# Designing a minibinder against a Chlorobium redoxin domain protein

A tryptophan stands immediately before two closely spaced cysteines in the redoxin domain protein from Chlorobium, the target of this study. Its indole ring is the broadest aromatic surface a side chain can offer. Nothing described here rests on a binding experiment: structures and outcomes alike were computed.

Target sequence: MFTMIRRTALLSLAALLIVSLYSPTLSAASPAASSLKVPAFSATALDGRTVSSANLAGKTYIVNFFASWCPPCRAEIPDMVELQKAYTSKGFTFVGIAVSDSEPSIRDFVRRSGISYPVVVDNGSVASAFSPLVSGGLRSIPTSFVVNASGRVTHVFAGARSREAFKVMIDEALGKPKTAK

Starting minibinder, 73 residues: VNNGLPKRVRNPRRRATYFIFLNFDDADGFYYVYLYRADRPGEEPKQLAKYRFRSEAEAERAVDRLERRVARA

A model of the two together, with the target as the first chain:
Amino acid sequence: MFTMIRRTALLSLAALLIVSLYSPTLSAASPAASSLKVPAFSATALDGRTVSSANLAGKTYIVNFFASWCPPCRAEIPDMVELQKAYTSKGFTFVGIAVSDSEPSIRDFVRRSGISYPVVVDNGSVASAFSPLVSGGLRSIPTSFVVNASGRVTHVFAGARSREAFKVMIDEALGKPKTAK
Amino acid sequence: VNNGLPKRVRNPRRRATYFIFLNFDDADGFYYVYLYRADRPGEEPKQLAKYRFRSEAEAERAVDRLERRVARA
Repeated sequence: MFTMIRRTALLSLAALLIVSLYSPTLSAASPAASSLKVPAFSATALDGRTVSSANLAGKTYIVNFFASWCPPCRAEIPDMVELQKAYTSKGFTFVGIAVSDSEPSIRDFVRRSGISYPVVVDNGSVASAFSPLVSGGLRSIPTSFVVNASGRVTHVFAGARSREAFKVMIDEALGKPKTAK
Repeated sequence: VNNGLPKRVRNPRRRATYFIFLNFDDADGFYYVYLYRADRPGEEPKQLAKYRFRSEAEAERAVDRLERRVARA
């Protein structure tokens, strides 16, 4: 009687431990959201809104560094526009940070592209705040920082991403269960 | 050095500003380095070159080489 209970308990404990180790380890194989706080930043968007880490507290958001003349940036932006529409009611927003670009060019691009999320023309202050989060500094565009509602950076990625890749990362940052890609 | 994106390099002799940036494309898994030039302040920069690399380290070295090249041109 005791021997069977021990064997059954060990198998149950082992299965729970394997699932626990497997699930958290797989999720934590990324840069472990718990280690990175979003840097303090504040800027005025083109529409006059103040965009800051303080004002975005409690929201999930993606900070996207881009330029209107950047081909890989232009390639991903239509999907970001559609995802903004789909996710705004769920406490999500994009934040566009235009770098090495003129305000007239960015205003025209925002209008033509149908961008509804806040866009900042950066004077270098936002890029400087985020640069330490990337080994070797912030050197590529597009670059995106995914920030959850607790103000933690859950993903940092350089380069254009598909709609599906953005959707997975937004859902994970919102605390939704993993889904098939 | 890395306070601005794309990396801005002025060449006073040519009165031009060069922009150098790195991009990883997750669709094909390559690192791209782009070189752009603006001849006037506020002008939309134009692409001069695009390079492809298998590794980030190679792409970063290319950024450094391009920076030196356009500073001397």

On the target, that tryptophan, W69, led into C70, P71 and P72, with loops bearing V99, S100 and L138 to P142 nearby. Each candidate was made from the best design so far, called the baseline, and compared with it. The first baseline was the starting minibinder, which could not be placed reliably on the target.

## Q47L

Q47L, in the binder's fourth strand, came out level with the baseline in the prediction. Exchanging a polar amide for a hydrophobic side chain left the binding mode uncertain, and the mutation was not kept.

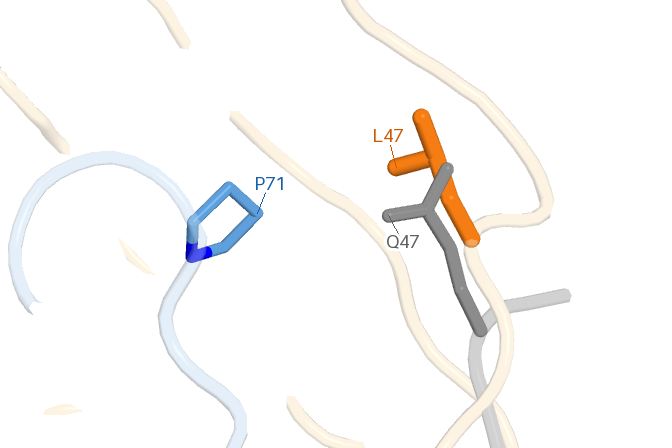
Binder mutation Q47L near target P71, with the old side chain in gray, the new one in orange and the target residue in blue. The close-ups each come from a single predicted structure, whose polar contacts are dashed; the text follows the consensus of the predictions, so the two can differ.

## Y34I

With Y34I in the third strand, the candidate came out behind. Isoleucine generally suits a strand, but it lacks tyrosine's flat ring and hydroxyl. Neither design had a dependable pose, so no particular contact could be blamed.

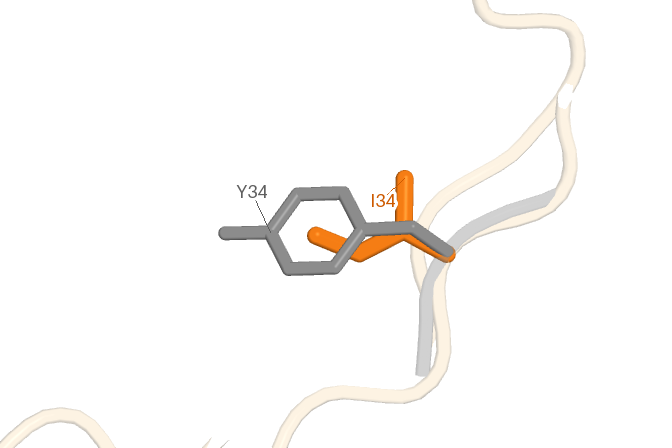
Binder mutation Y34I, with the old binder laid onto the new pose and no target residue close enough to draw.

## N2D/P45I

The loop mutations N2D/P45I fell behind in the prediction. One added negative charge near the binder's N terminus, and the other removed a proline's restraint on the backbone. The placement stayed doubtful, and their effects could not be separated.

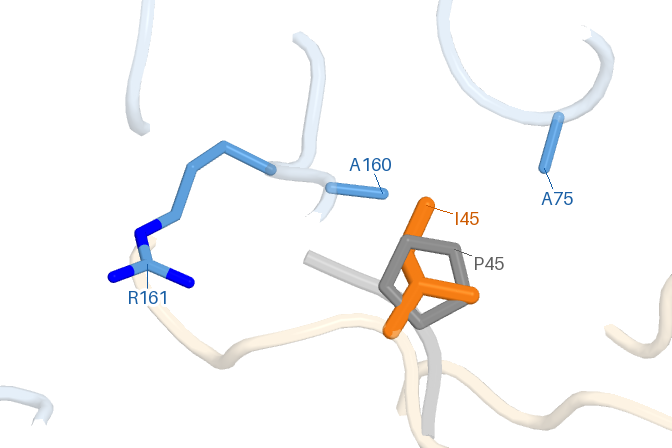
Binder mutation P45I with target A75, A160 and R161, the old binder overlaid on the new pose.

## L5P/N23I

The prediction put L5P/N23I behind the baseline. Proline took a backbone NH from the binder's opening loop, while isoleucine removed a hydrogen-bonding amide from its second strand. Either loss might have mattered, but there was no trustworthy interface in which to judge them.

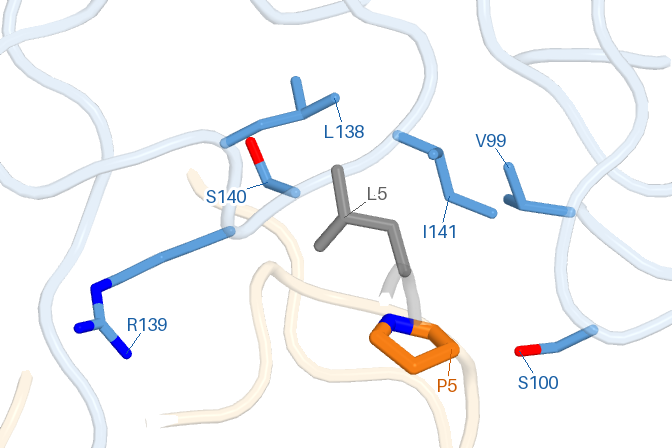
Binder mutation L5P among target V99, S100 and L138 to I141.

## P6T/R8Q

P6T/R8Q finished about even with the baseline. Threonine allowed the opening loop more freedom, and glutamine removed a positive charge from the first strand, but the binder's position remained unresolved.

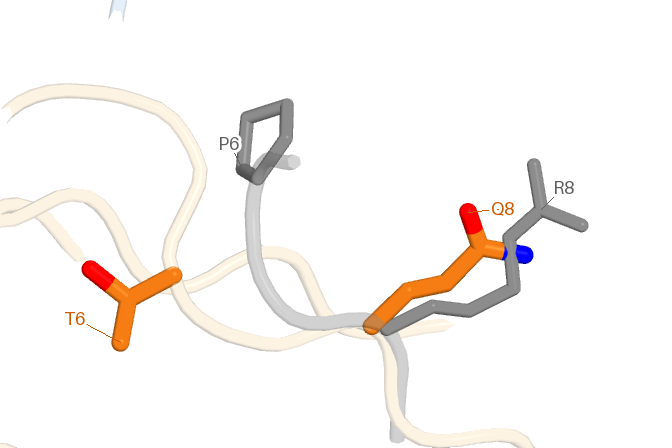
Binder mutations P6T/R8Q, with the old binder superimposed on the new pose and no target residue within drawing distance.

## P45W

On its own, P45W came out behind. A large indole replaced the compact loop proline without producing a credible pose, suggesting that extra hydrophobic surface here was not enough to anchor the binder.

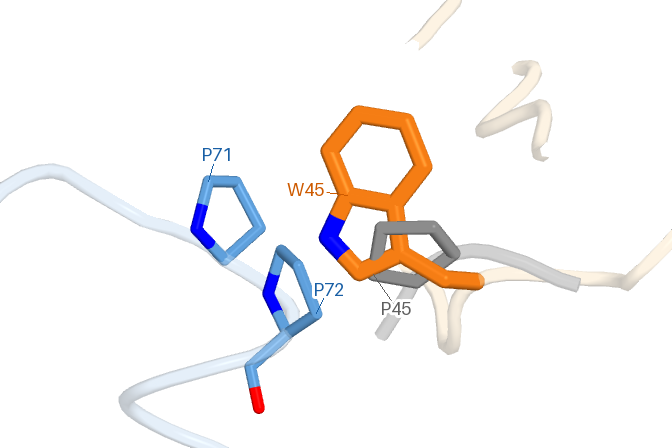
Binder mutation P45W beside target P71 and P72, with the old binder laid onto the new pose.

## Y34Q/E44G

Combining Y34Q in the third strand with E44G in the following loop left the candidate behind in the prediction. The binder gave up an aromatic ring and a carboxylate, and its uncertain placement offered no way to assign the cost.

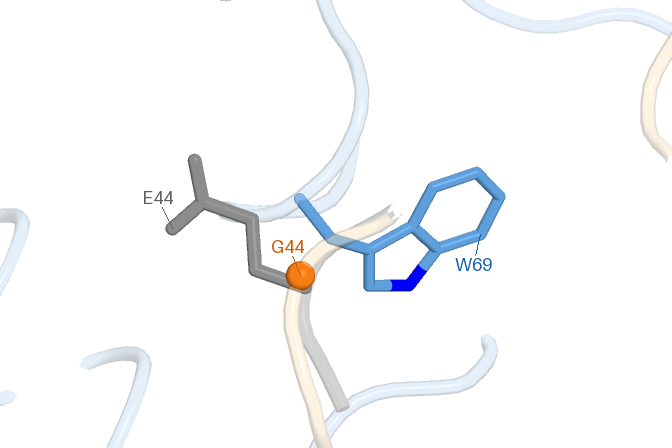
Binder mutation E44G near target W69, the old binder overlaid on the new pose.

## L22I/Y36A

L22I/Y36A came out neither ahead nor behind. The first mutation moved a side-chain branch closer to the backbone of the second strand, and the other cut a third-strand tyrosine back to a methyl group. No definite binding mode emerged.

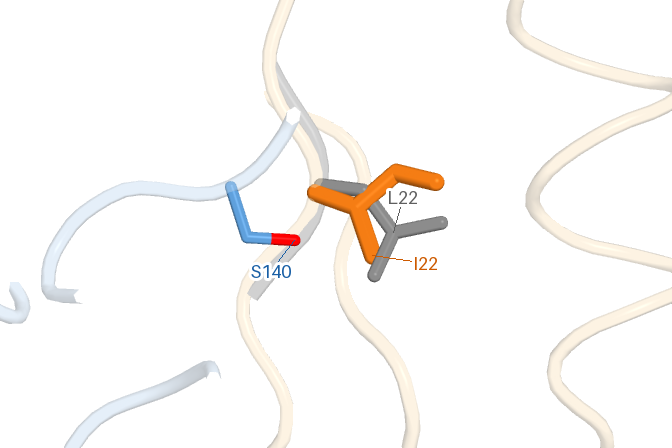
Binder mutation L22I near target S140, with the old binder superimposed on the new pose.

## D26K

The charge reversal D26K, in the loop after the second strand, landed behind the baseline. A long, positive side chain may have suited this loop less well than an acidic one, though no reliable contacts were available to confirm it.

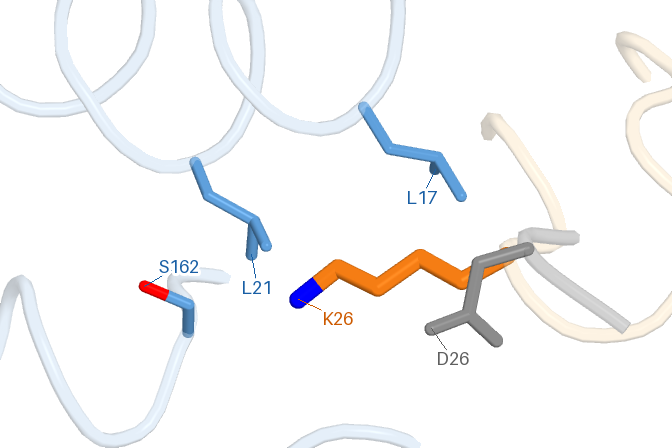
Binder mutation D26K with target L17, L21 and S162, the old binder laid onto the new pose.

## N23L/F24Y

N23L/F24Y, at adjacent positions in the second strand, came out behind in the prediction. The strand lost an amide and gained an aromatic hydroxyl, but the complex was too uncertain to explain the result. The starting design remained the baseline.

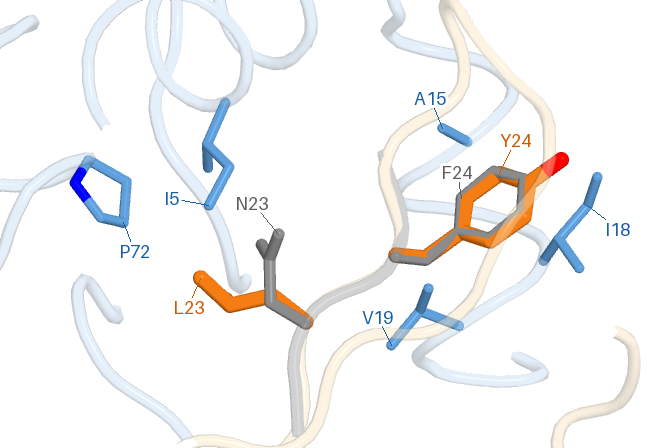
Binder mutations N23L/F24Y with target I5, A15, I18, V19 and P72, the old binder overlaid on the new pose.

## Y36H

Y36H, in the third strand, came out far ahead in the prediction and became the baseline. Where the tyrosine version had no settled position, this binder adopted a well-defined one, with H36 resting against target W69 and P71.

Histidine offers a flat ring, a natural partner for both indole and proline, in less space than tyrosine. Alanine at this position had brought no gain, albeit alongside L22I. A plausible inference was that the site favored a compact ring over the mere removal of bulk.

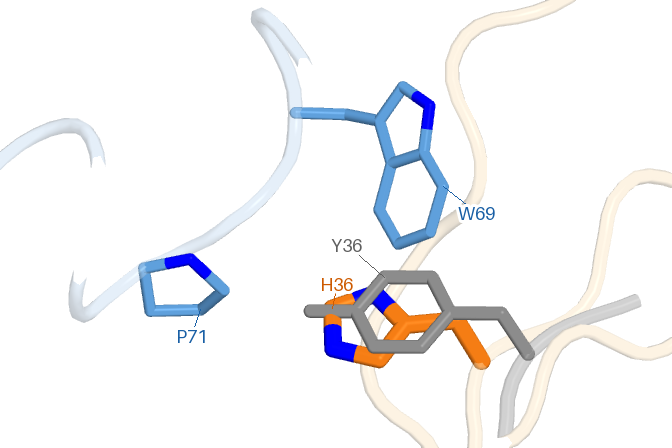
Binder mutation Y36H beside target W69 and P71.

## D26E/E60A

Added to the H36 design, D26E/E60A moved ahead in the prediction, and both mutations were carried forward. Binder D26 had lain against target R161; the longer glutamate kept that contact and formed a salt bridge. In the binder's helix, E60 had pressed against target R139, which alanine only grazed.

Elsewhere, binder L5 lost its backbone hydrogen bond to target S100, and binder F21 lost its contact with target P72. The new charge pair may have outweighed those losses, but neither mutation was tested alone.

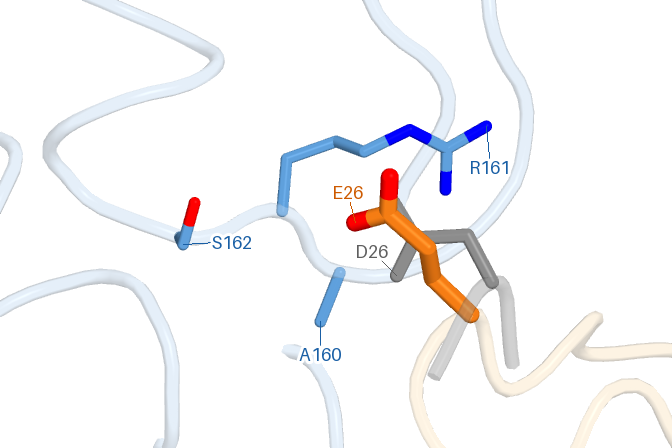
Binder mutation D26E with target A160, R161 and S162.

## P6W/V63W

Two tryptophans, P6W in the opening loop and V63W in the helix, put the candidate far behind the baseline. Binder P6 had nestled against target W69, V99 and S100. W6 kept the latter two, reached S140 and I141, and made a main-chain hydrogen bond with R139, but it lost W69 and the binder sat differently.

Binder position 63 made no persistent target contact in either form. The bulky ring at position 6 may have displaced the binder from a better fit, although a contribution from V63W could not be excluded.

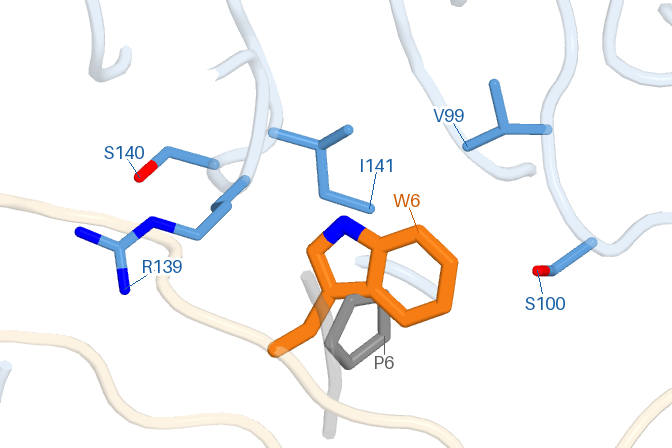
Binder mutation P6W with target V99, S100, R139, S140 and I141, the old binder laid onto the new pose.

## F24Y/Y34A

The strand mutations F24Y/Y34A came out far behind in the prediction, and the binder could no longer be placed with confidence. In the baseline, binder F24 had only brushed target A158 to R161, whereas binder Y34 had lain against target P71 and P72.

Aromatic rings pack well on prolines, so losing Y34 was a plausible cause, consistent with the setbacks of Y34I and Y34Q/E44G. However, F24Y had also appeared in an earlier candidate that fell behind, and its hydroxyl may have shared the blame.

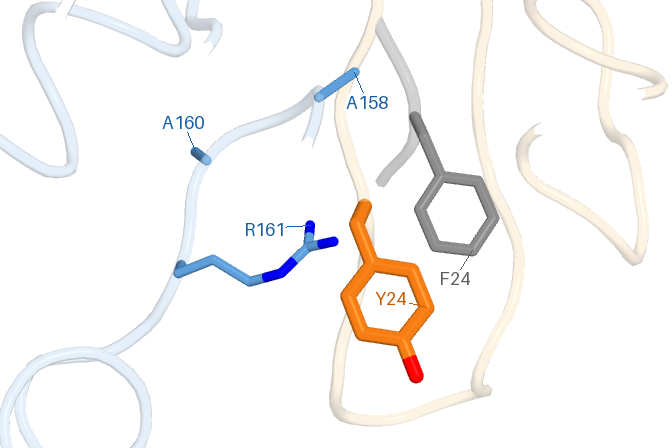
Binder mutation F24Y near target A158, A160 and R161.

## K7A/R10Y

K7A/R10Y, which removed two positive charges from the first strand, came out ahead and was kept. Neither position touched the target consistently before or after. Elsewhere, binder L5 regained its backbone hydrogen bond to target S100 and binder V63 settled against target R139, while binder E26 lost both its packing and its salt bridge with target R161.

Direct contacts at the mutated positions did not explain the gain. A small adjustment in how the binder sat, or its lower positive charge, may have contributed.

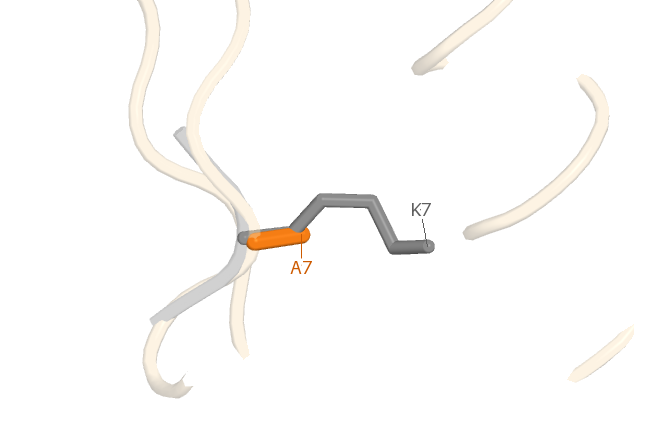
Binder mutation K7A, with no target residue close enough to draw.

## What the target favored

The best design carried K7A/R10Y/D26E/Y36H/E60A. It came out far ahead of the start, with a confidently predicted interface.

Final sequence: VNNGLPARVYNPRRRATYFIFLNFDEADGFYYVYLHRADRPGEEPKQLAKYRFRSEAEAARAVDRLERRVARA

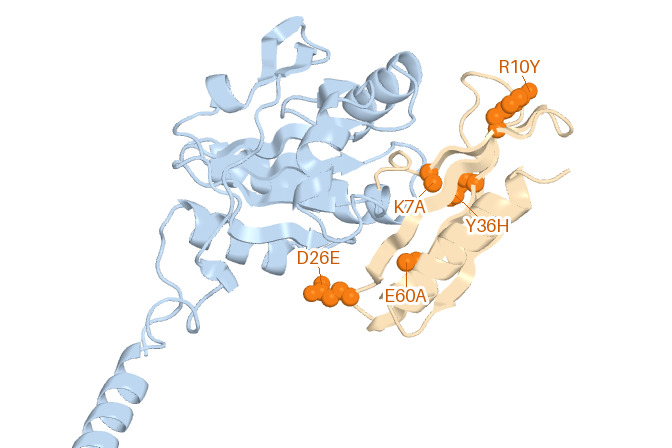
The whole final complex, with the target in pale blue, the binder in pale orange and side chains that differ from the start as orange spheres.

The predictions favored a binder that surrounded target W69, P71 and P72 with rings. The clearest preference was for a compact histidine at binder position 36. Binder P6, F19, F21 and P45 also met W69, and F21 and Y34 covered P72. The acidic binder residue E44 touched W69 while pairing with target R74.

Along the target loop from L138 to I141, the modelled interface combined aliphatic packing with backbone recognition. Binder L5 lay against this loop and target F65 and V99, binder L22 made main-chain hydrogen bonds with R139 and I141, and the amide of binder N23 bonded to the I141 backbone. From the binder's helix, V63 and D64 gave target R139 a hydrophobic neighbor and a salt bridge. These roles were read from the model and were not isolated by single mutations.

The predictions also favored K7A/R10Y and D26E/E60A as pairs, although the salt bridge to target R161 did not last. They disfavored replacing binder Y34, enlarging P45 or putting lysine at position 26. With less certainty, because the mutations came in pairs, they argued against proline at binder position 5, tryptophans at 6 and 63, aliphatic residues at 23 and tyrosine at 24.